# Shaping a minibinder for a TetR/AcrR regulator

The target is a TetR/AcrR family transcriptional regulator from Rhodococcus corynebacterioides, possibly just one domain of it.

Target sequence: MDLRERRREATRVEITDAALTLVEQRGFSATTVDDIAREAGVSPSTFFRHYATKEESVLHGDSLFEADLDRWLADAAPEDVTLPALENLFRRSFGRLAAESADVRARLMRVRRLLADDAHLRSAAYAADAMAMCRLTDRVAEILGDSASRGYARVLVEVAGSTARVAYDAWAEAVDGGRDGAAADPVALYASATADLRRLVSDLPDVPDEGRSPV

Starting binder, 72 residues: KKIVLLEPLILLEILKESFQEGKKDLRKIFEKDPGGDEEEYEELLEIIEEKYEEDKRFAERKIRRSMRREER

Structure prediction before any mutation:
Amino acid sequence: MDLRERRREATRVEITDAALTLVEQRGFSATTVDDIAREAGVSPSTFFRHYATKEESVLHGDSLFEADLDRWLADAAPEDVTLPALENLFRRSFGRLAAESADVRARLMRVRRLLADDAHLRSAAYAADAMAMCRLTDRVAEILGDSASRGYARVLVEVAGSTARVAYDAWAEAVDGGRDGAAADPVALYASATADLRRLVSDLPDVPDEGRSPV
Amino acid sequence: KKIVLLEPLILLEILKESFQEGKKDLRKIFEKDPGGDEEEYEELLEIIEEKYEEDKRFAERKIRRSMRREER
Repeated sequence: MDLRERRREATRVEITDAALTLVEQRGFSATTVDDIAREAGVSPSTFFRHYATKEESVLHGDSLFEADLDRWLADAAPEDVTLPALENLFRRSFGRLAAESADVRARLMRVRRLLADDAHLRSAAYAADAMAMCRLTDRVAEILGDSASRGYARVLVEVAGSTARVAYDAWAEAVDGGRDGAAADPVALYASATADLRRLVSDLPDVPDEGRSPV
Repeated sequence: KKIVLLEPLILLEILKESFQEGKKDLRKIFEKDPGGDEEEYEELLEIIEEKYEEDKRFAERKIRRSMRREER
């Protein structure tokens, strides 16, 4: 990350920290962009260069995962687009989460608590996640082309995303409950979620061949 | 009415509300600053509109795909 990108990220973090502080104190609807900008020590114009909406300033996206995804998909052939490949991208994201500072993890817990209390923020978070999954499905389907249906691409992406959401929720609940060690390790929790998926799949029976008699 | 259209329609409503509120916030800020830069206001408004149209196009594509599948 070059110097200009580091400065942009630092500014985004300052805006998000200000937004979280004010929303925690006053509630989401009572906090204005002007309040957030003033608290962050930035102009309102600077706010809008980083975030189009007040909701975005609270939720703060994961630009590193998006960069990893873009790099992988830019050179992917159809045979590269598999569930284990997507899991590797998510595994890297959970590895980064495990390596994050206590301040970054504390910020994620603050966002989670606000989502529990504010239906409007929950709706915004749902929309952001749904848009990301839709964009990923479109890109996966384009690469797979004739080798798989668009429905297959959707299942692949939804399964990968669901195991990541399960792991993230488990991690956040463990941290919120004051747990540590392996019980609150994002890497271990993601590995457990992917193992649960494999156990679930291995329990599925074969589809009967009702259209064919062995005689 | 099909369940398959519910999620994209919900996404469109959420997007519309969020970006309308963003535009209102931007307008209020520049209305309070009589020395404000109208050129900067228009630039920031364009940034907000571009983000909205980008997200809206994704949601609308989902609706069109769902409608075509339903017709089959």

The site is mostly helical and spans two stretches of the target, Val33 to Glu56 and Ser123 to Glu158. Nothing here is measured in a lab: every structure and outcome is a computed prediction. Each design makes substitutions in the binder's parent sequence, the best so far. The starting binder has no reliable modelled placement.

## The two binder helices

Q: Could Leu11Val, Gly22Ala and Asp55Gln weaken the interaction with the target?

A: Unlikely; they are predicted to strengthen it, and this design becomes the parent sequence. In helix 1, Val11 packs against the target's Ala127 and Met131, and Ala22 against its Thr53. In helix 2, Gln55 hydrogen-bonds to target Glu56, which aspartate might have repelled, and touches Met131. Any of the three could be responsible.

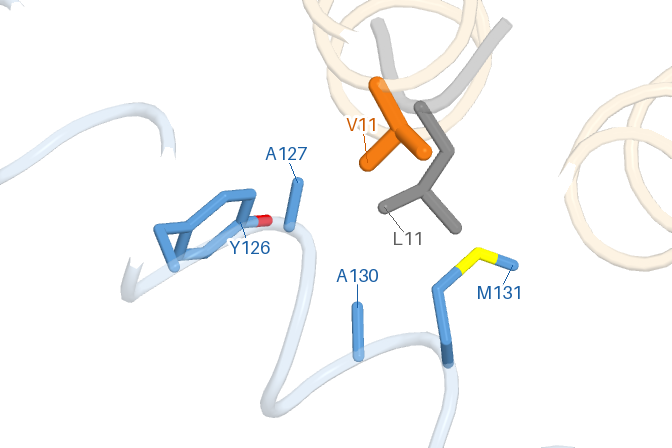
Leu11Val near target Ala127 and Met131, with the old side chain gray, the new one orange and target residues blue. Here and below, any dashes link polar atoms that lie close in one sampled model; the text goes by what most predictions agree on, which may be fewer bonds.

Q: Is complex formation favoured or disfavoured by Glu7Lys, Ala22Leu and Ile47Val?

A: Strongly disfavoured, by prediction, with no dependable pose left. Glu7 had hydrogen-bonded to the target's Tyr126, Ala22 rested on its Thr53, and Ile47 grazed its Phe48. Reversing the charge at 7 or crowding position 22 could each do harm.

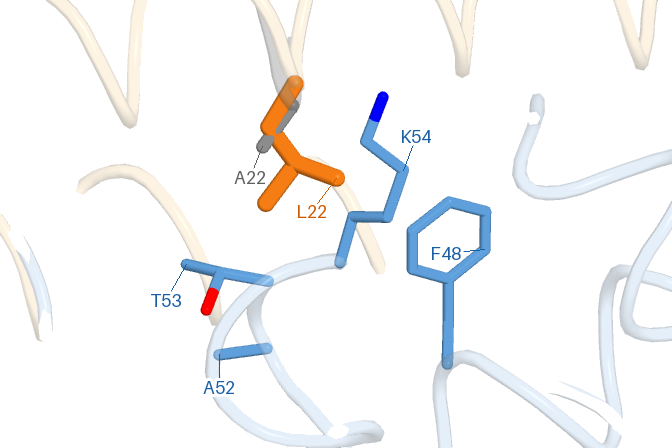
Ala22Leu beside target Phe48, Ala52 and Thr53.

Q: Suppose someone swapped in Glu43Ser, Leu44Tyr and Phe58Ile. Would binding be upgraded?

A: No, a predicted downgrade. Ser43 gives up glutamate's salt bridge to target Arg49. Tyr44 hydrogen-bonds to the backbone of target Ser45 but loses leucine's packing on Arg49. Ile58 keeps the target's Met131 and Cys134 and adds Arg135. Releasing Arg49 plausibly outweighs these gains.

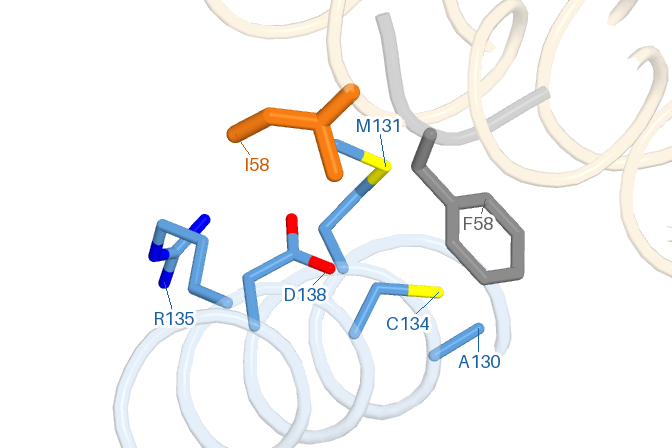
Phe58Ile near target Met131, Cys134 and Arg135.

Q: Do Leu26Ile, Lys32Leu and Lys62Ala make a better binder?

A: No, a worse one is expected, and its placement becomes uncertain. Leu26 had packed on target Phe48, and Lys32, in the loop, formed a salt bridge with target Asp34. Disturbing these may cost more than is gained by removing Lys62's positive charge from beside target Arg154.

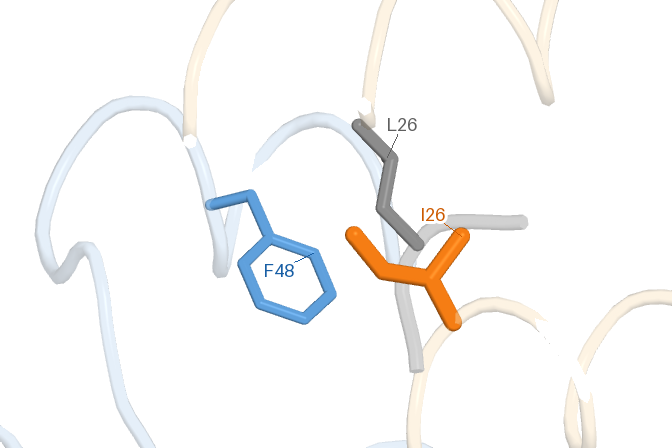
Leu26Ile beside target Phe48.

## Around the target's Pro44 to Thr53

Q: Could Ile29His and Arg72Gln weaken the interaction?

A: Yes, they likely do. At the end of helix 1, His29 packs on target Pro44 just as isoleucine did, while position 72 makes no lasting contact either way. The contacts do not explain the drop.

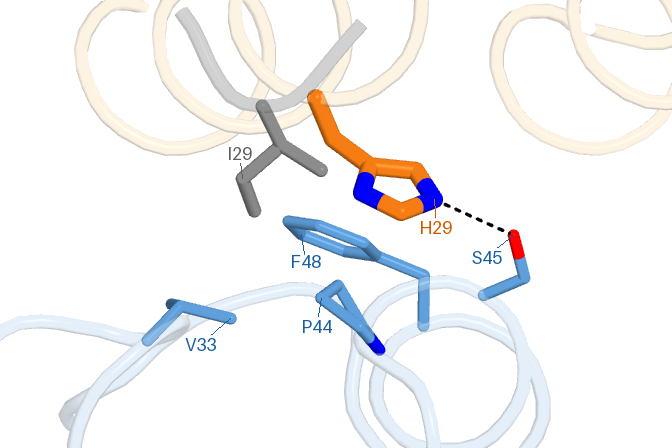
Ile29His near target Val33, Pro44 and Phe48.

Q: Do Ile14Glu, Leu15Tyr and Leu44Asp favour or disfavour the complex?

A: They heavily disfavour it in the prediction, which finds no settled pose. Ile14 had lain against the target's Ser123 and Ala127, Leu15 brushed its Met131, and Leu44 covered its Ser45, Phe48 and Arg49. Charged groups are costly to bury, so acids at two packing positions are the natural suspects.

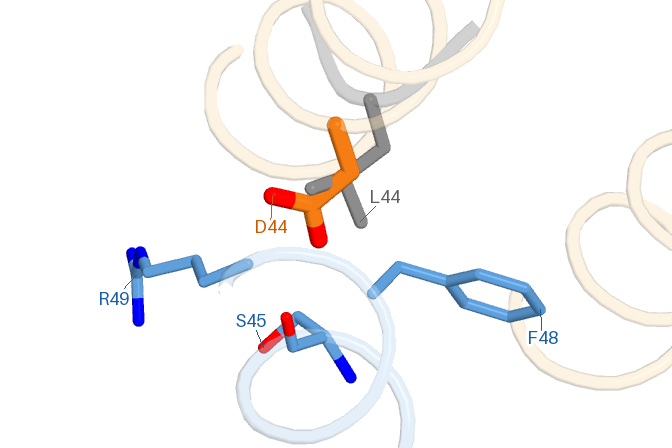
Leu44Asp facing target Ser45, Phe48 and Arg49.

Q: Would swapping in Ala22Val and Ile47Lys be an upgrade?

A: No, a large predicted downgrade, without a trustworthy pose. Valine may be too bulky where Ala22 meets target Thr53, and lysine brings charge where Ile47 skimmed target Phe48. Both enlargements of Ala22 come with a change at 47, so the causes stay entangled.

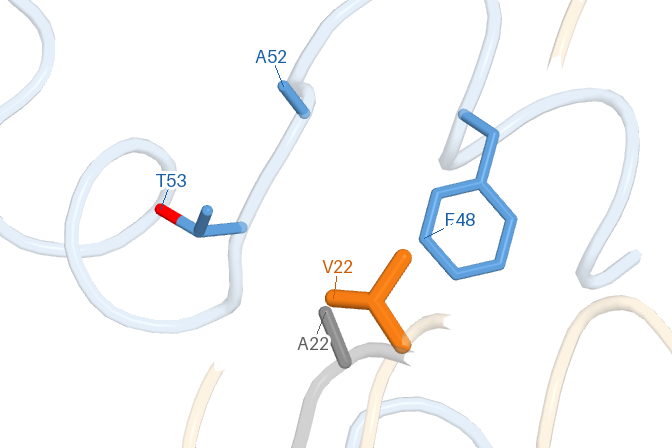
Ala22Val beside target Phe48, Ala52 and Thr53.

Q: Do Phe19Leu, Ile29Leu and Glu43Leu improve the binder?

A: No, it is predicted to be far worse and cannot be placed reliably. Phe19 had covered the target's Ala52 and Thr53, and Ile29 touched its Pro44. Leucine at 43 cannot form a salt bridge with target Arg49, which again hints that this charge pair matters.

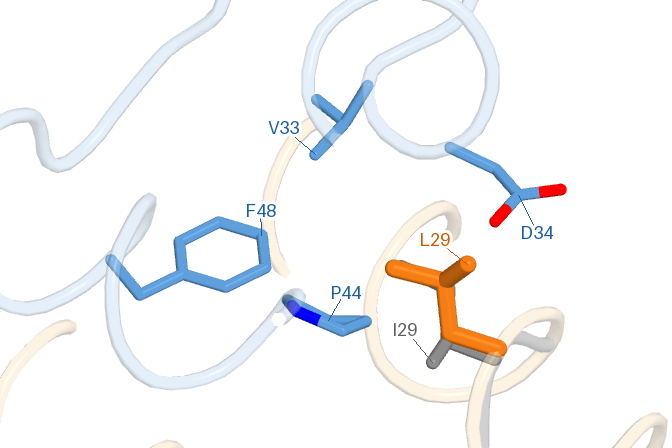
Ile29Leu near target Val33, Pro44 and Phe48.

## Helix 2 and the target's Met131 to Arg150

Q: Might Val4Glu and Ala59Met weaken binding?

A: Unlikely; it should strengthen, and both are carried forward. Position 4 has no steady contact before or after. Ala59 hardly reached target Met131, whereas the long, flexible Met59 packs against it, as binder Leu15 now does too. Better nonpolar cover probably helps, even though Gln55 loses its hydrogen bond to target Glu56.

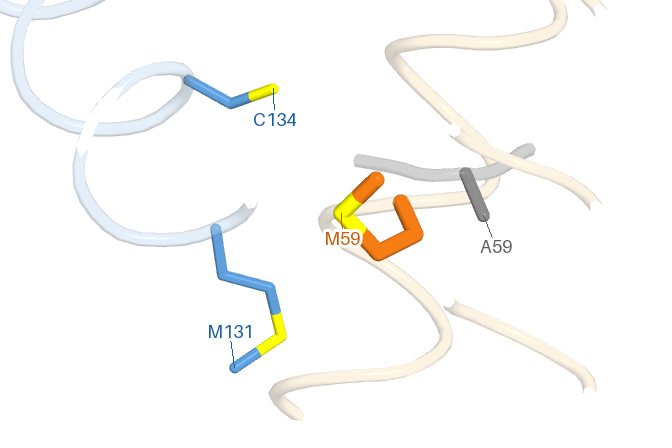
Ala59Met near target Met131 and Cys134.

Q: Is the complex favoured or disfavoured by Leu44Phe and Arg65Phe?

A: Disfavoured, as modelled. Leu44 touches only target Ser45 in this parent sequence, and Phe44 adds Phe48. But Phe65 abandons arginine's salt bridge to target Asp138 and its packing on Arg150, while binder Glu43 loses target Arg49. Two broken charge pairs may outweigh the aromatic contact.

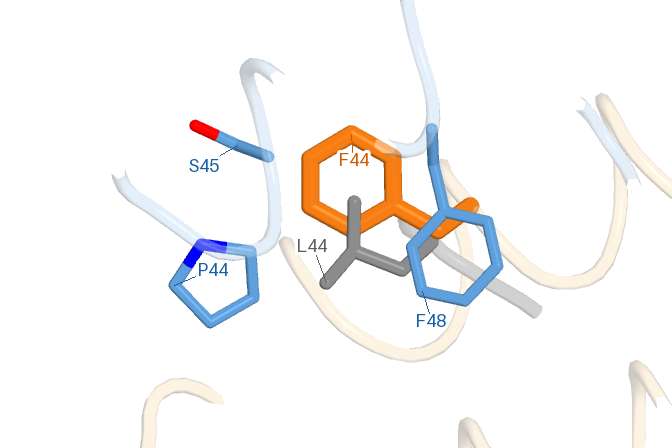
Leu44Phe beside target Pro44, Ser45 and Phe48.

Q: Suppose Ser18Leu, Ile47Met and Lys62His go in. Is that an upgrade for binding?

A: Yes, a predicted upgrade, giving a new parent sequence. Leu18 trades serine's contact with target Thr53 and hydrogen bond to Glu55 for packing on Glu55 and Ala124. Met47 lies on target Arg49, as isoleucine did. His62 keeps target Cys134 and adds a hydrogen bond to Asp138. Mostly neutral histidine may suit this arginine-rich patch, though its share is not isolated.

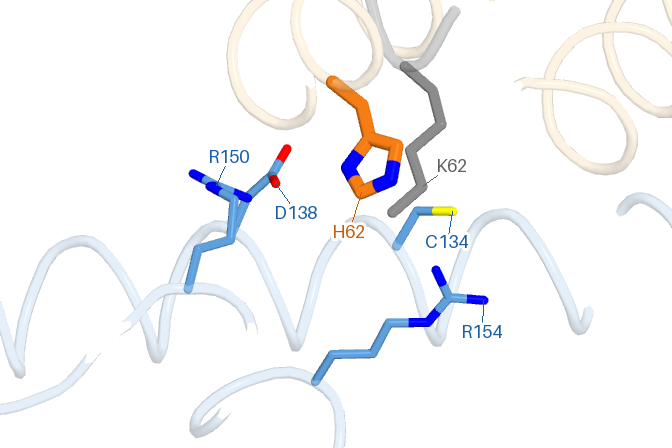
Lys62His among target Cys134, Asp138, Arg150 and Arg154.

## The rim and helix 1

Q: Do Lys32Arg and Arg72Gln make a better binder?

A: No, it is predicted to be about the same, and neither is kept. In this parent sequence, both positions lack steady target contact, before and after. That points to His29 as the likelier cause of the earlier drop with Arg72Gln.

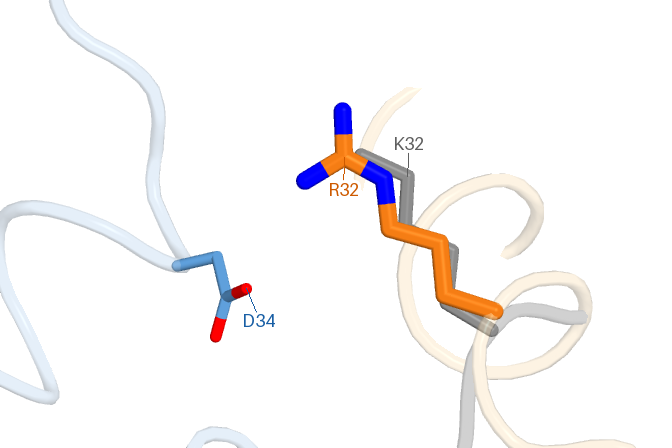
Lys32Arg near target Asp34.

Q: Could Ile29His, Glu31Asp and Glu49Lys weaken the interaction?

A: Yes, weaker binding is expected. His29 hydrogen-bonds to target Asp34 but surrenders isoleucine's packing on Val33, Pro44 and Phe48. Binder Phe19 and Ala22 also slip off target Ala52 and Thr53, respectively. Positions 31 and 49 make no steady contact, so the histidine ring may be an awkward fit.

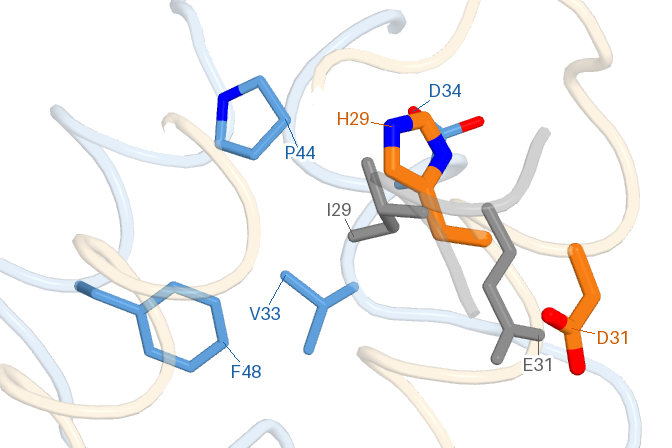
Ile29His and Glu31Asp near target Val33, Asp34, Pro44 and Phe48.

Q: Do Leu9Lys, Glu39Asp and Met67Glu favour or disfavour complex formation?

A: Neither; predicted formation is about unchanged, and the parent sequence stays. None of these positions holds the target before or after, which probably explains why even new charges are tolerated.

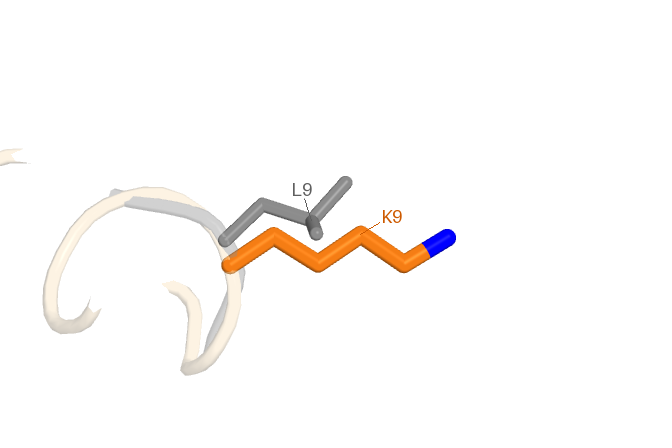
Leu9Lys, with no target residue close enough to draw.

Q: Would Leu18Thr and Ile29Ser upgrade binding?

A: Yes, the prediction improves, and both are kept. Thr18 leaves the target's Glu55 and Ala124 for its Thr53. Ser29 lets go of target Val33 and Phe48 but hydrogen-bonds to Asp34 while still touching Pro44. Binder Leu44 and Ile48 gain target Phe48 and Ala52, respectively. His29 also bonded to Asp34, so serine's small size may be what lets the helices settle.

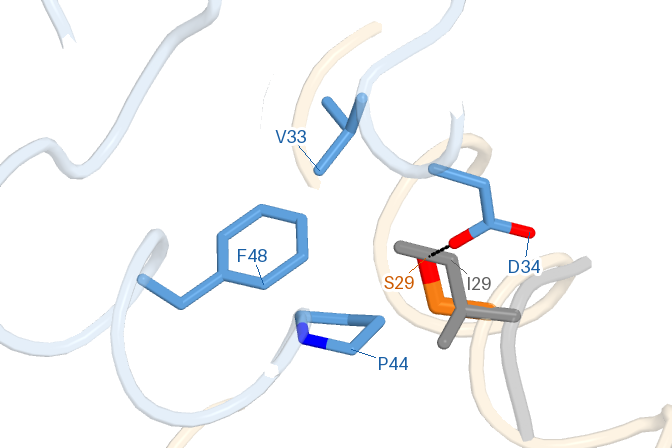
Ile29Ser near target Val33, Asp34, Pro44 and Phe48.

Q: Do Lys2Glu and Thr18Leu make a better binder?

A: No, predicted binding is much the same, so neither is kept. Position 2 makes no steady contact, and Leu18 moves from target Thr53 back to Glu55 and Ala124. Since either residue serves at 18, Ser29 probably drove the preceding gain.

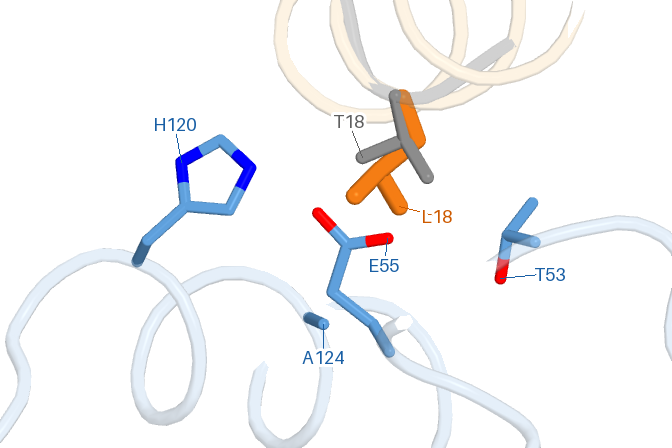
Thr18Leu among target Thr53, Glu55 and Ala124.

## What the target wants

The best design is the one that introduces Leu18Thr and Ile29Ser. Its modelled interface is confident, and its predicted binding is far better than the starting binder's.

Final sequence: KKIELLEPLIVLEILKETFQEAKKDLRKSFEKDPGGDEEEYEELLEMIEEKYEEQKRFMERHIRRSMRREER

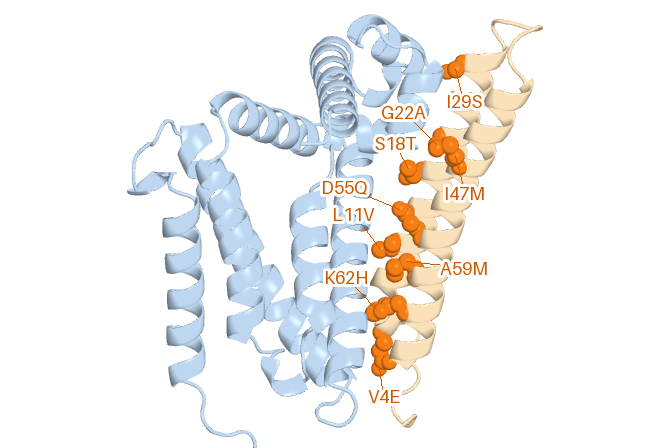
The final complex, with the target pale blue, the binder pale orange and side chains that differ from the start as orange spheres.

The predictions favour nonpolar cover over the target's Ala127, Met131 and Cys134, supplied by binder Val11, Ile14, Leu15, Phe58 and Met59. A second patch, the target's Phe48, Ala52 and Thr53, takes binder Phe19, a small Ala22, Leu26, Leu44 and Ile48.

Around these patches they favour matched polar partners. Binder Glu7 meets target Tyr126 and Arg154, binder Glu40 and Glu43 meet target Arg49, and binder Lys51 meets target Glu56. A small Ser29 bonds to target Asp34, and His62 to target Asp138 and Arg150, with binder Arg65 alongside.

They argue against bulk at binder position 22, histidine at 29, aromatic rings at 44, acids at 14 or 44, and the loss of Glu7, Glu43 or Arg65. Each warning comes from combined substitutions, so each remains an inference.